Q: What is the target?

A: It is a rhodanese-related sulfurtransferase from Actinomycetospora, paired here with an 89-residue minibinder.

Q: The target sequence is: MYQEMSVHELAEGLERRDVVLLDVRDADHFAAGHIPGSLPVRLPDLPGRLRDPEDELWVRLFGARRPVLIRVGVVGDAERSIDAAAILGEVGVESYVVAGGTRAWSAAGRPLNRRW

The starting binder is: MSYKVKSVFIFIFRNKKGEIKYYIAFKTEEGYMLVLEAKKLSENTLEAIDKETGIRATLSKLKKIPEPPKDEKNIVVKVDTPLIVEPLN

Co-folded model of the target and the binder:
Amino acid sequence: MYQEMSVHELAEGLERRDVVLLDVRDADHFAAGHIPGSLPVRLPDLPGRLRDPEDELWVRLFGARRPVLIRVGVVGDAERSIDAAAILGEVGVESYVVAGGTRAWSAAGRPLNRRW
Amino acid sequence: MSYKVKSVFIFIFRNKKGEIKYYIAFKTEEGYMLVLEAKKLSENTLEAIDKETGIRATLSKLKKIPEPPKDEKNIVVKVDTPLIVEPLN
Repeated sequence: MYQEMSVHELAEGLERRDVVLLDVRDADHFAAGHIPGSLPVRLPDLPGRLRDPEDELWVRLFGARRPVLIRVGVVGDAERSIDAAAILGEVGVESYVVAGGTRAWSAAGRPLNRRW
Repeated sequence: MSYKVKSVFIFIFRNKKGEIKYYIAFKTEEGYMLVLEAKKLSENTLEAIDKETGIRATLSKLKKIPEPPKDEKNIVVKVDTPLIVEPLN
């Protein structure tokens, strides 16, 4: 089972900087078009990156020294997003699959960025 | 700030020098998560003192704190032991 977040909720969270968004698609898909502000993390790399305190993802998720509300969003295809949510749950991070992914984001009239 | 702690985790990392590093991570019922660098005071006690947040977080009376095997780098363990969180001042 997994939680979902709409693209509207995602846009608000990115604007307020209280969402970290992971894009778990392959690098080619990310480069071709990704939601602005998303961090590219290949699914096979995710477990190791979540367990390395020198990794920029780890610092982004766990490096704050005060309690802050940070939600983690995940975009990818449905299966990869659900797998990523499970991996995040293993380290205590609750996450939200972005409903409809980049397609829903674009359909709502929002721009995509290209390249890294 | 008052925390209603929902769950507590210990992160245990082996760095490149082979040193074992400990973190106490806790989640509140509201969904906040805080991860604090900790020290192992004994085989049963971890303590994190964080001056920026102004708190001391303590897990005592743990069962034996695990160490990762030399060829494994990192462990995450959920613990049932109550976390004691108190202000430094």

Where do they meet, and how are the rounds judged?

A: The target's site includes W58, F62 and V91 in helices, P53 and G92 in loops, and a loop stretch from A64 to L69 carrying R65 and R66. The binder faces it mostly with its strands. Each round is compared with the parent sequence, meaning the best design so far. All structures and outcomes are computed predictions, not laboratory measurements.

Q: The first round makes F9Y/T53V in the binder. How does it fare?

A: It comes out ahead in the prediction, and both substitutions enter the parent sequence. Position 9, in the first strand, gains a hydroxyl and still rests against target G92. Loop position 53 trades a hydroxyl for a methyl, keeping target R65 but leaving R66. Binder M33 also loses target G92, and binder L34 loses target R65. These contacts don't explain the gain, and neither substitution can be credited alone.

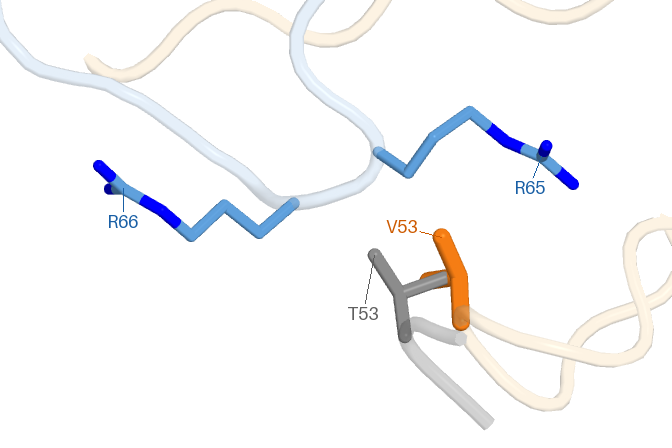
T53V is shown with target R65 and R66, with the old side chain in gray, the new one in orange and target residues in blue. In every panel, a dashed line is a polar contact in that particular model; the description keeps to bonds found in a majority of the models.

Q: What happens with L34R/V35T?

A: The modelled interface deteriorates sharply, so the pair is dropped. In the parent's third strand, L34 lies against target R66 and P67, and V35 against target W58 and F62. The variant has no reliable placement. A positive charge beside an arginine could be responsible, as could a hydroxyl against aromatic rings.

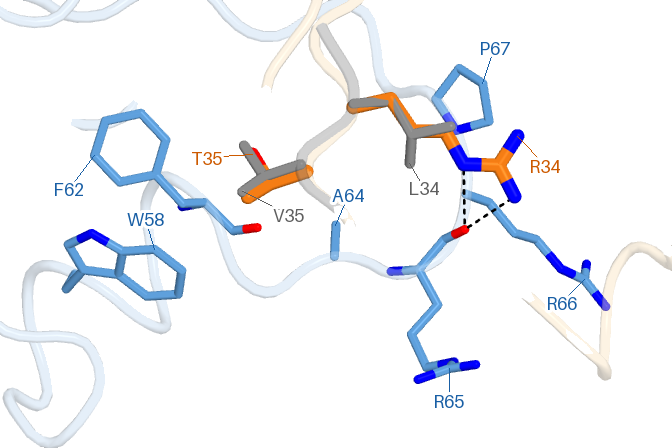
L34R/V35T is shown with target W58, F62 and A64 to P67.

Q: And Y32L/V53T?

A: It scores far below the parent sequence. Binder Y32, in the third strand, spans target P67, V68 and L69, while binder V53 meets target R65; afterwards the binder's position is uncertain. Threonine at 53 is compatible with the starting interface, so suspicion falls on losing the broad tyrosine ring, though that change isn't isolated.

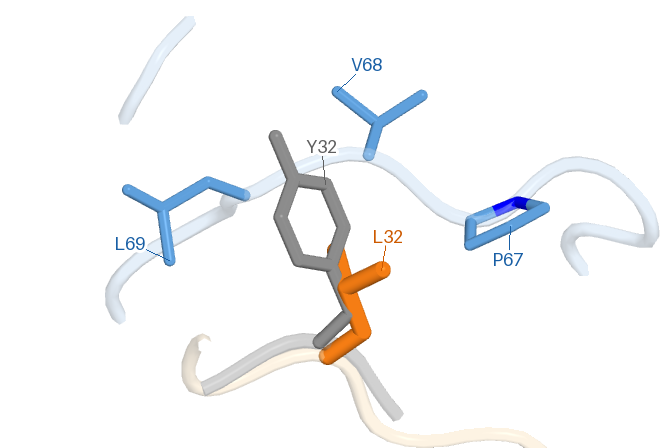
Y32L is shown with target P67, V68 and L69.

Q: How does F13L/L34M do?

A: It comes out far behind in the prediction. The parent's F13, in the first strand, touches target P53, and its L34 touches target R66 and P67. Both replacements remain hydrophobic, yet no dependable arrangement emerges. Side-chain shape may matter, but the two effects can't be separated.

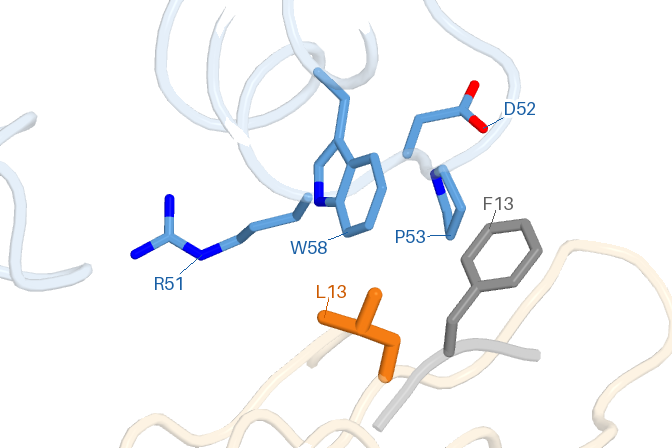
F13L is shown with target R51, D52, P53 and W58.

Q: What about K51P?

A: The prediction is essentially level, and the parent sequence stays. Neither lysine nor proline at this binder loop position keeps a contact with the target, which may be why losing the charge and stiffening the backbone matter so little.

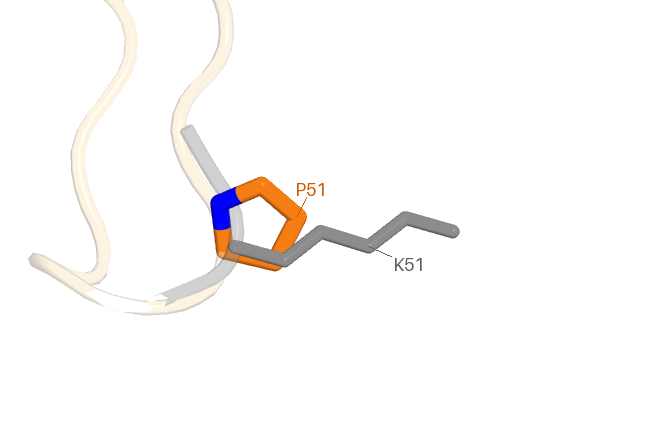
K51P is shown with no target residue close enough to draw.

Q: What does V76I do?

A: The modelled interaction gets much weaker. Binder V76, in the seventh strand, sits against target V91, and with isoleucine the binder can't be placed with confidence. Since isoleucine adds only one carbon, this hydrophobic contact probably has little spare room.

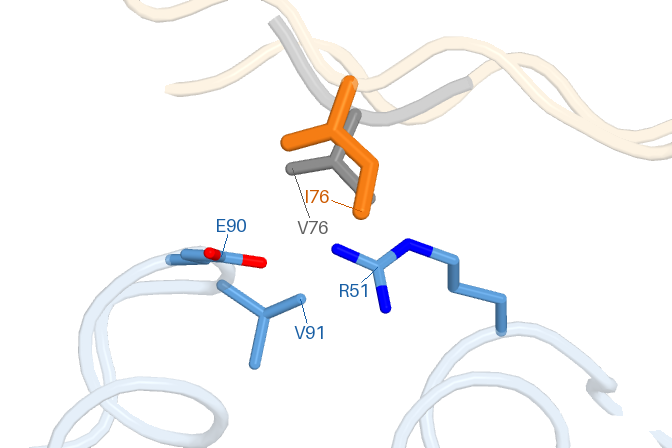
V76I is shown with target R51, E90 and V91.

Q: How does K16E compare?

A: It scores below the parent sequence. Binder K16, in a loop, only grazes target E54, and glutamate there makes no lasting contact. Reversing the charge plausibly turns a faint attraction into repulsion.

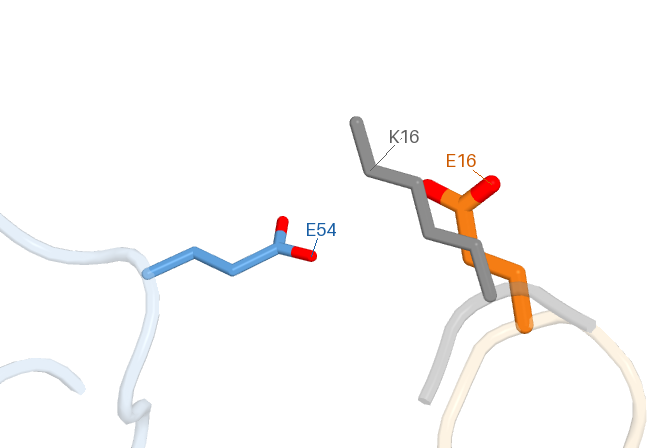
K16E is shown with target E54.

Q: What comes of F11Y/E52M?

A: The modelled interface deteriorates greatly. In the parent, first-strand F11 presses on target F62, and loop residue E52 lies along target R65 and forms a salt bridge with it. The variant's contacts are too uncertain to read. Burying a hydroxyl in an aromatic patch may be costly, and so may removing the charge pair.

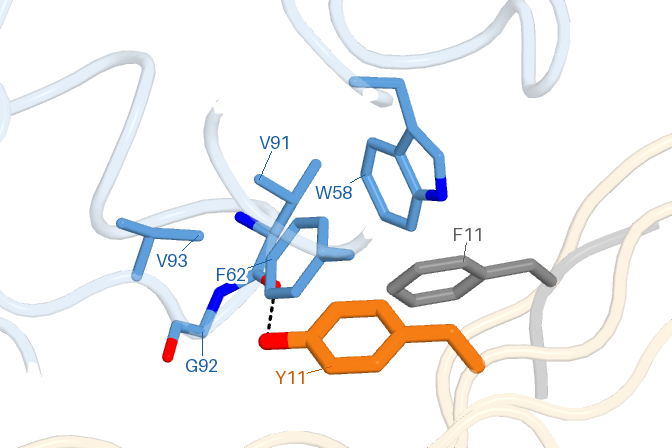
F11Y is shown with target W58, F62, V91, G92 and V93.

Q: And T81I?

A: It roughly ties with the parent sequence and isn't kept. This binder loop position has no persistent target contact with either residue, so the added hydrophobic surface apparently has nothing to cover.

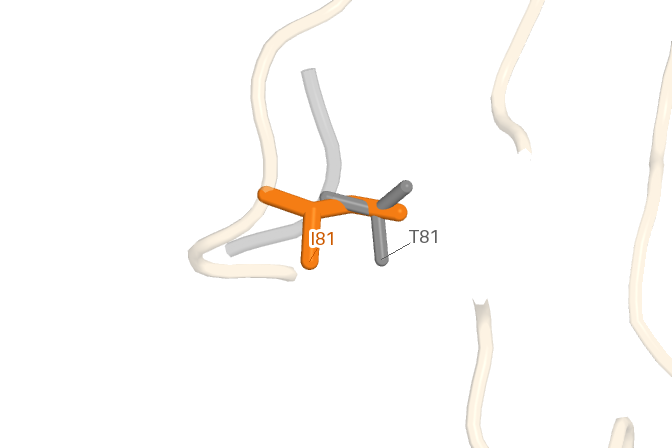
T81I is shown with no target residue within drawing distance.

Q: What is the result of D50W?

A: It comes out behind in the prediction. Binder D50, in the fifth strand, forms a salt bridge with target R65, whereas tryptophan lies against target P67. Binder E52 and V53 also lose their packing against R65, and binder L34 loses target R66. The bulky ring seems to unsettle the fit along this positively charged loop, and its new contact doesn't compensate.

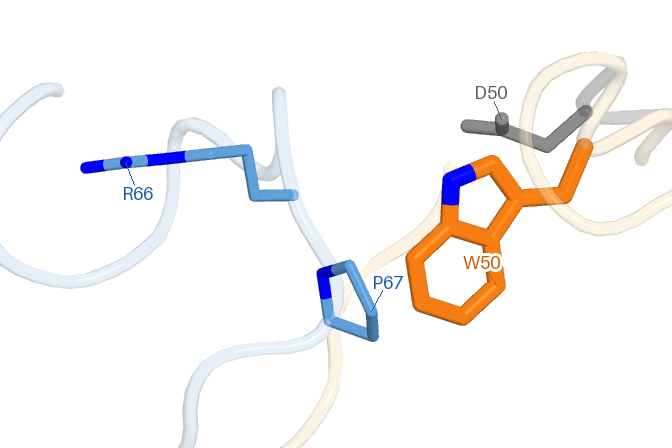
D50W is shown with target R66 and P67, with the old binder laid onto the new pose.

Q: What happens with L34E?

A: The modelled interaction gets far weaker. The leucine's packing against target R66 and P67 gives way to an unreliable placement. Glutamate might look like a partner for arginine, but this spot more likely needs nonpolar contact with the proline ring and the arginine's carbon chain. That reading also fits L34R, though that came paired.

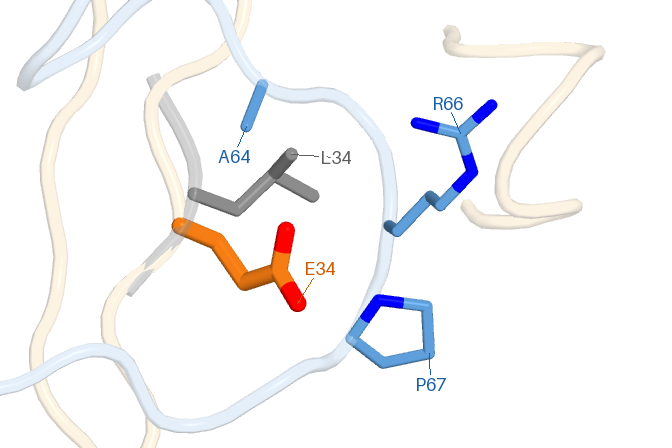
L34E is shown with target A64, R66 and P67.

Q: How about F11H/F13W?

A: It scores far below the parent sequence. The two phenylalanines meet target F62 and P53 respectively, and the variant finds no convincing fit. Histidine makes position 11 more polar, while tryptophan enlarges position 13. Either could disturb the packing.

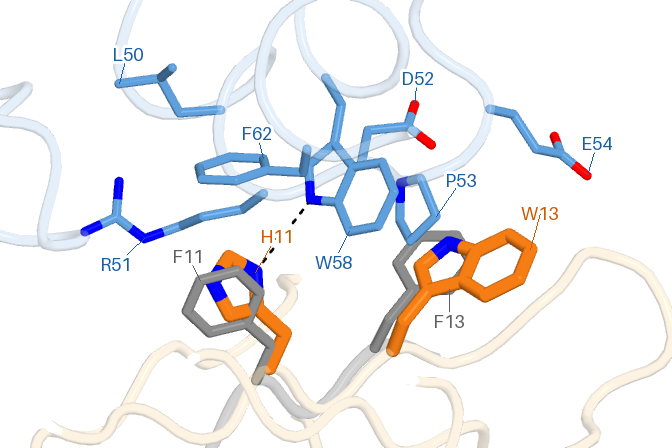
F11H/F13W is shown with target L50 to E54, W58 and F62.

Q: What does Y9E give?

A: The modelled interface deteriorates severely, leaving F9Y/T53V as the parent. Both phenylalanine and tyrosine at binder position 9 cover target G92, but with glutamate the complex is poorly defined. Glycine leaves its backbone accessible, a surface that probably suits a flat ring better than a charged group that needs water.

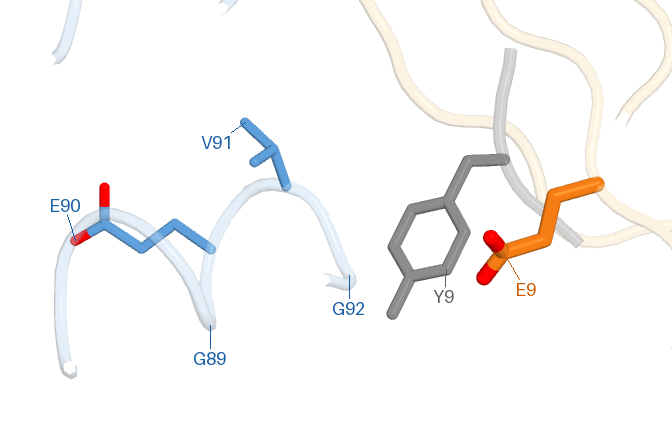
Y9E is shown with target G89, E90, V91 and G92.

Q: And N74G?

A: The modelled interaction gets stronger, and N74G joins the parent sequence. Binder N74, in the seventh strand, leans on target R51 and hydrogen-bonds to its backbone; glycine hardly reaches it. Binder K73 now contacts target D52, while binder E52 and V53 stop packing against target R65. Glycine's flexibility may let the neighboring lysine settle against the aspartate, outweighing the lost hydrogen bond.

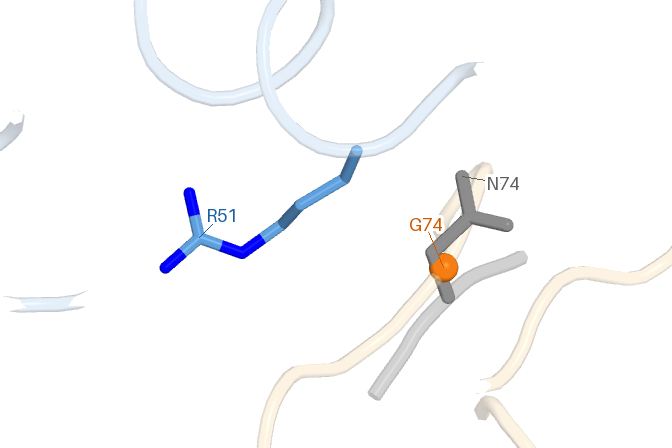
N74G is shown with target R51.

Q: How does K73Q fare?

A: The prediction is about even, so K73 stays. In this binder loop, glutamine gives up target D52 to touch target G48 and R51 and hydrogen-bond to their backbones. Binder E52 and V53 return to target R65, E52 with a salt bridge. The exchange appears to balance out, so added contacts need not mean a better design.

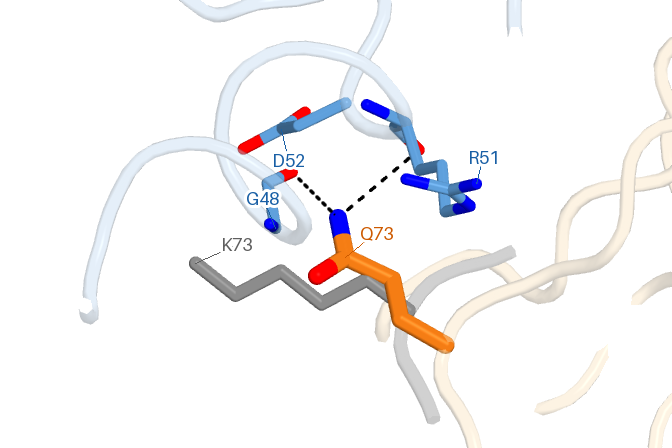
K73Q is shown with target G48, R51 and D52.

Q: What about F13S?

A: The modelled interface improves, and the substitution is carried forward. Serine still touches target P53, and binder E52 and V53 regain their packing against target R65. The ring is evidently dispensable in this parent, and a small side chain may let the binder seat better. The earlier leucine and tryptophan are both larger, but each came with another substitution, so they don't establish a size rule.

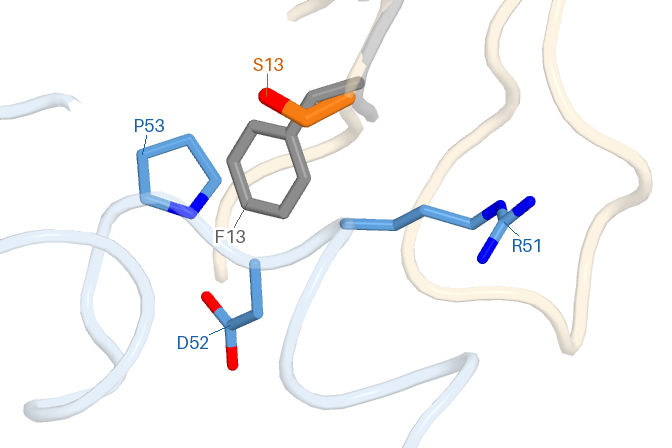
F13S is shown with target R51, D52 and P53.

Q: What happens with K16R?

A: It scores about level with the parent sequence and isn't adopted. Arginine forms a salt bridge with target E54, which lysine only brushes. A charge pair between loops may gain little once the costs of shedding water and losing mobility are paid.

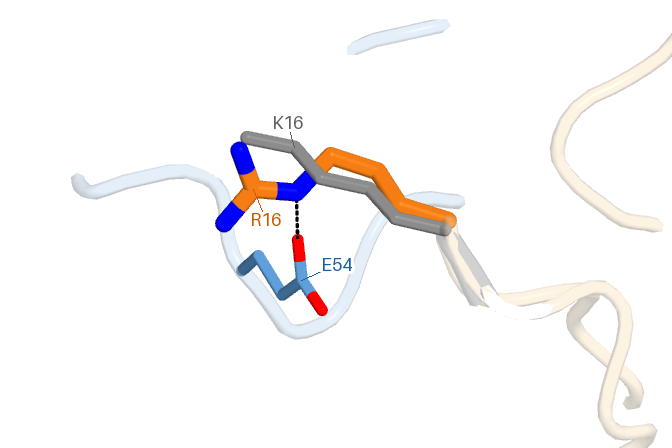
K16R is shown with target E54.

Q: Which design is best overall?

A: The one carrying F9Y/F13S/T53V/N74G comes out far ahead of the start in the prediction, with a confidently modelled interface. Its sequence is: MSYKVKSVYIFISRNKKGEIKYYIAFKTEEGYMLVLEAKKLSENTLEAIDKEVGIRATLSKLKKIPEPPKDEKGIVVKVDTPLIVEPLN

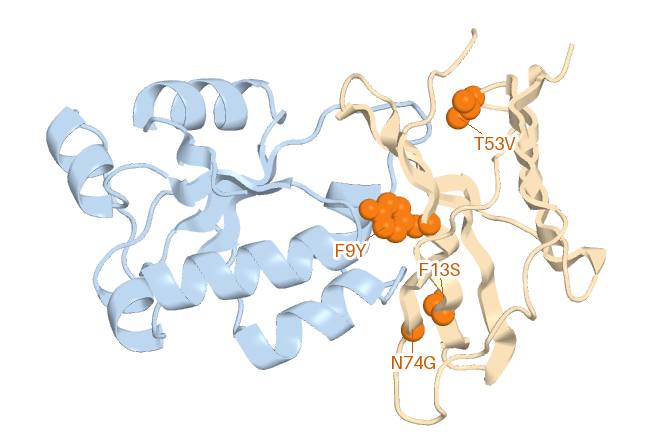
The whole final complex is shown with the target in pale blue, the binder in pale orange and the side chains that differ from the start as orange spheres.

Q: What does this target want from a binder?

A: The predictions favor a closely fitted, largely hydrophobic strand face. Binder F11, Y23, M33 and V35 cover the target's W58 and F62 patch. Binder Y32 and L34 follow target R66 to L69, with a backbone hydrogen bond from binder M33 to target V68. Single substitutions support a ring at binder position 9 over target G92, leucine at 34, and valine at 76 against target V91. The case for keeping F11, Y32 and V35 rests on their contacts and on paired changes.

Around that face, the predictions favor binder D50 opposite target R65, a small serine at 13 and glycine at 74, with lysine or glutamine acceptable at 73. They disfavor glutamate at binder positions 9, 16 and 34, and extra bulk at 50 or 76. An added hydrogen bond or salt bridge does not by itself promise a stronger predicted interaction.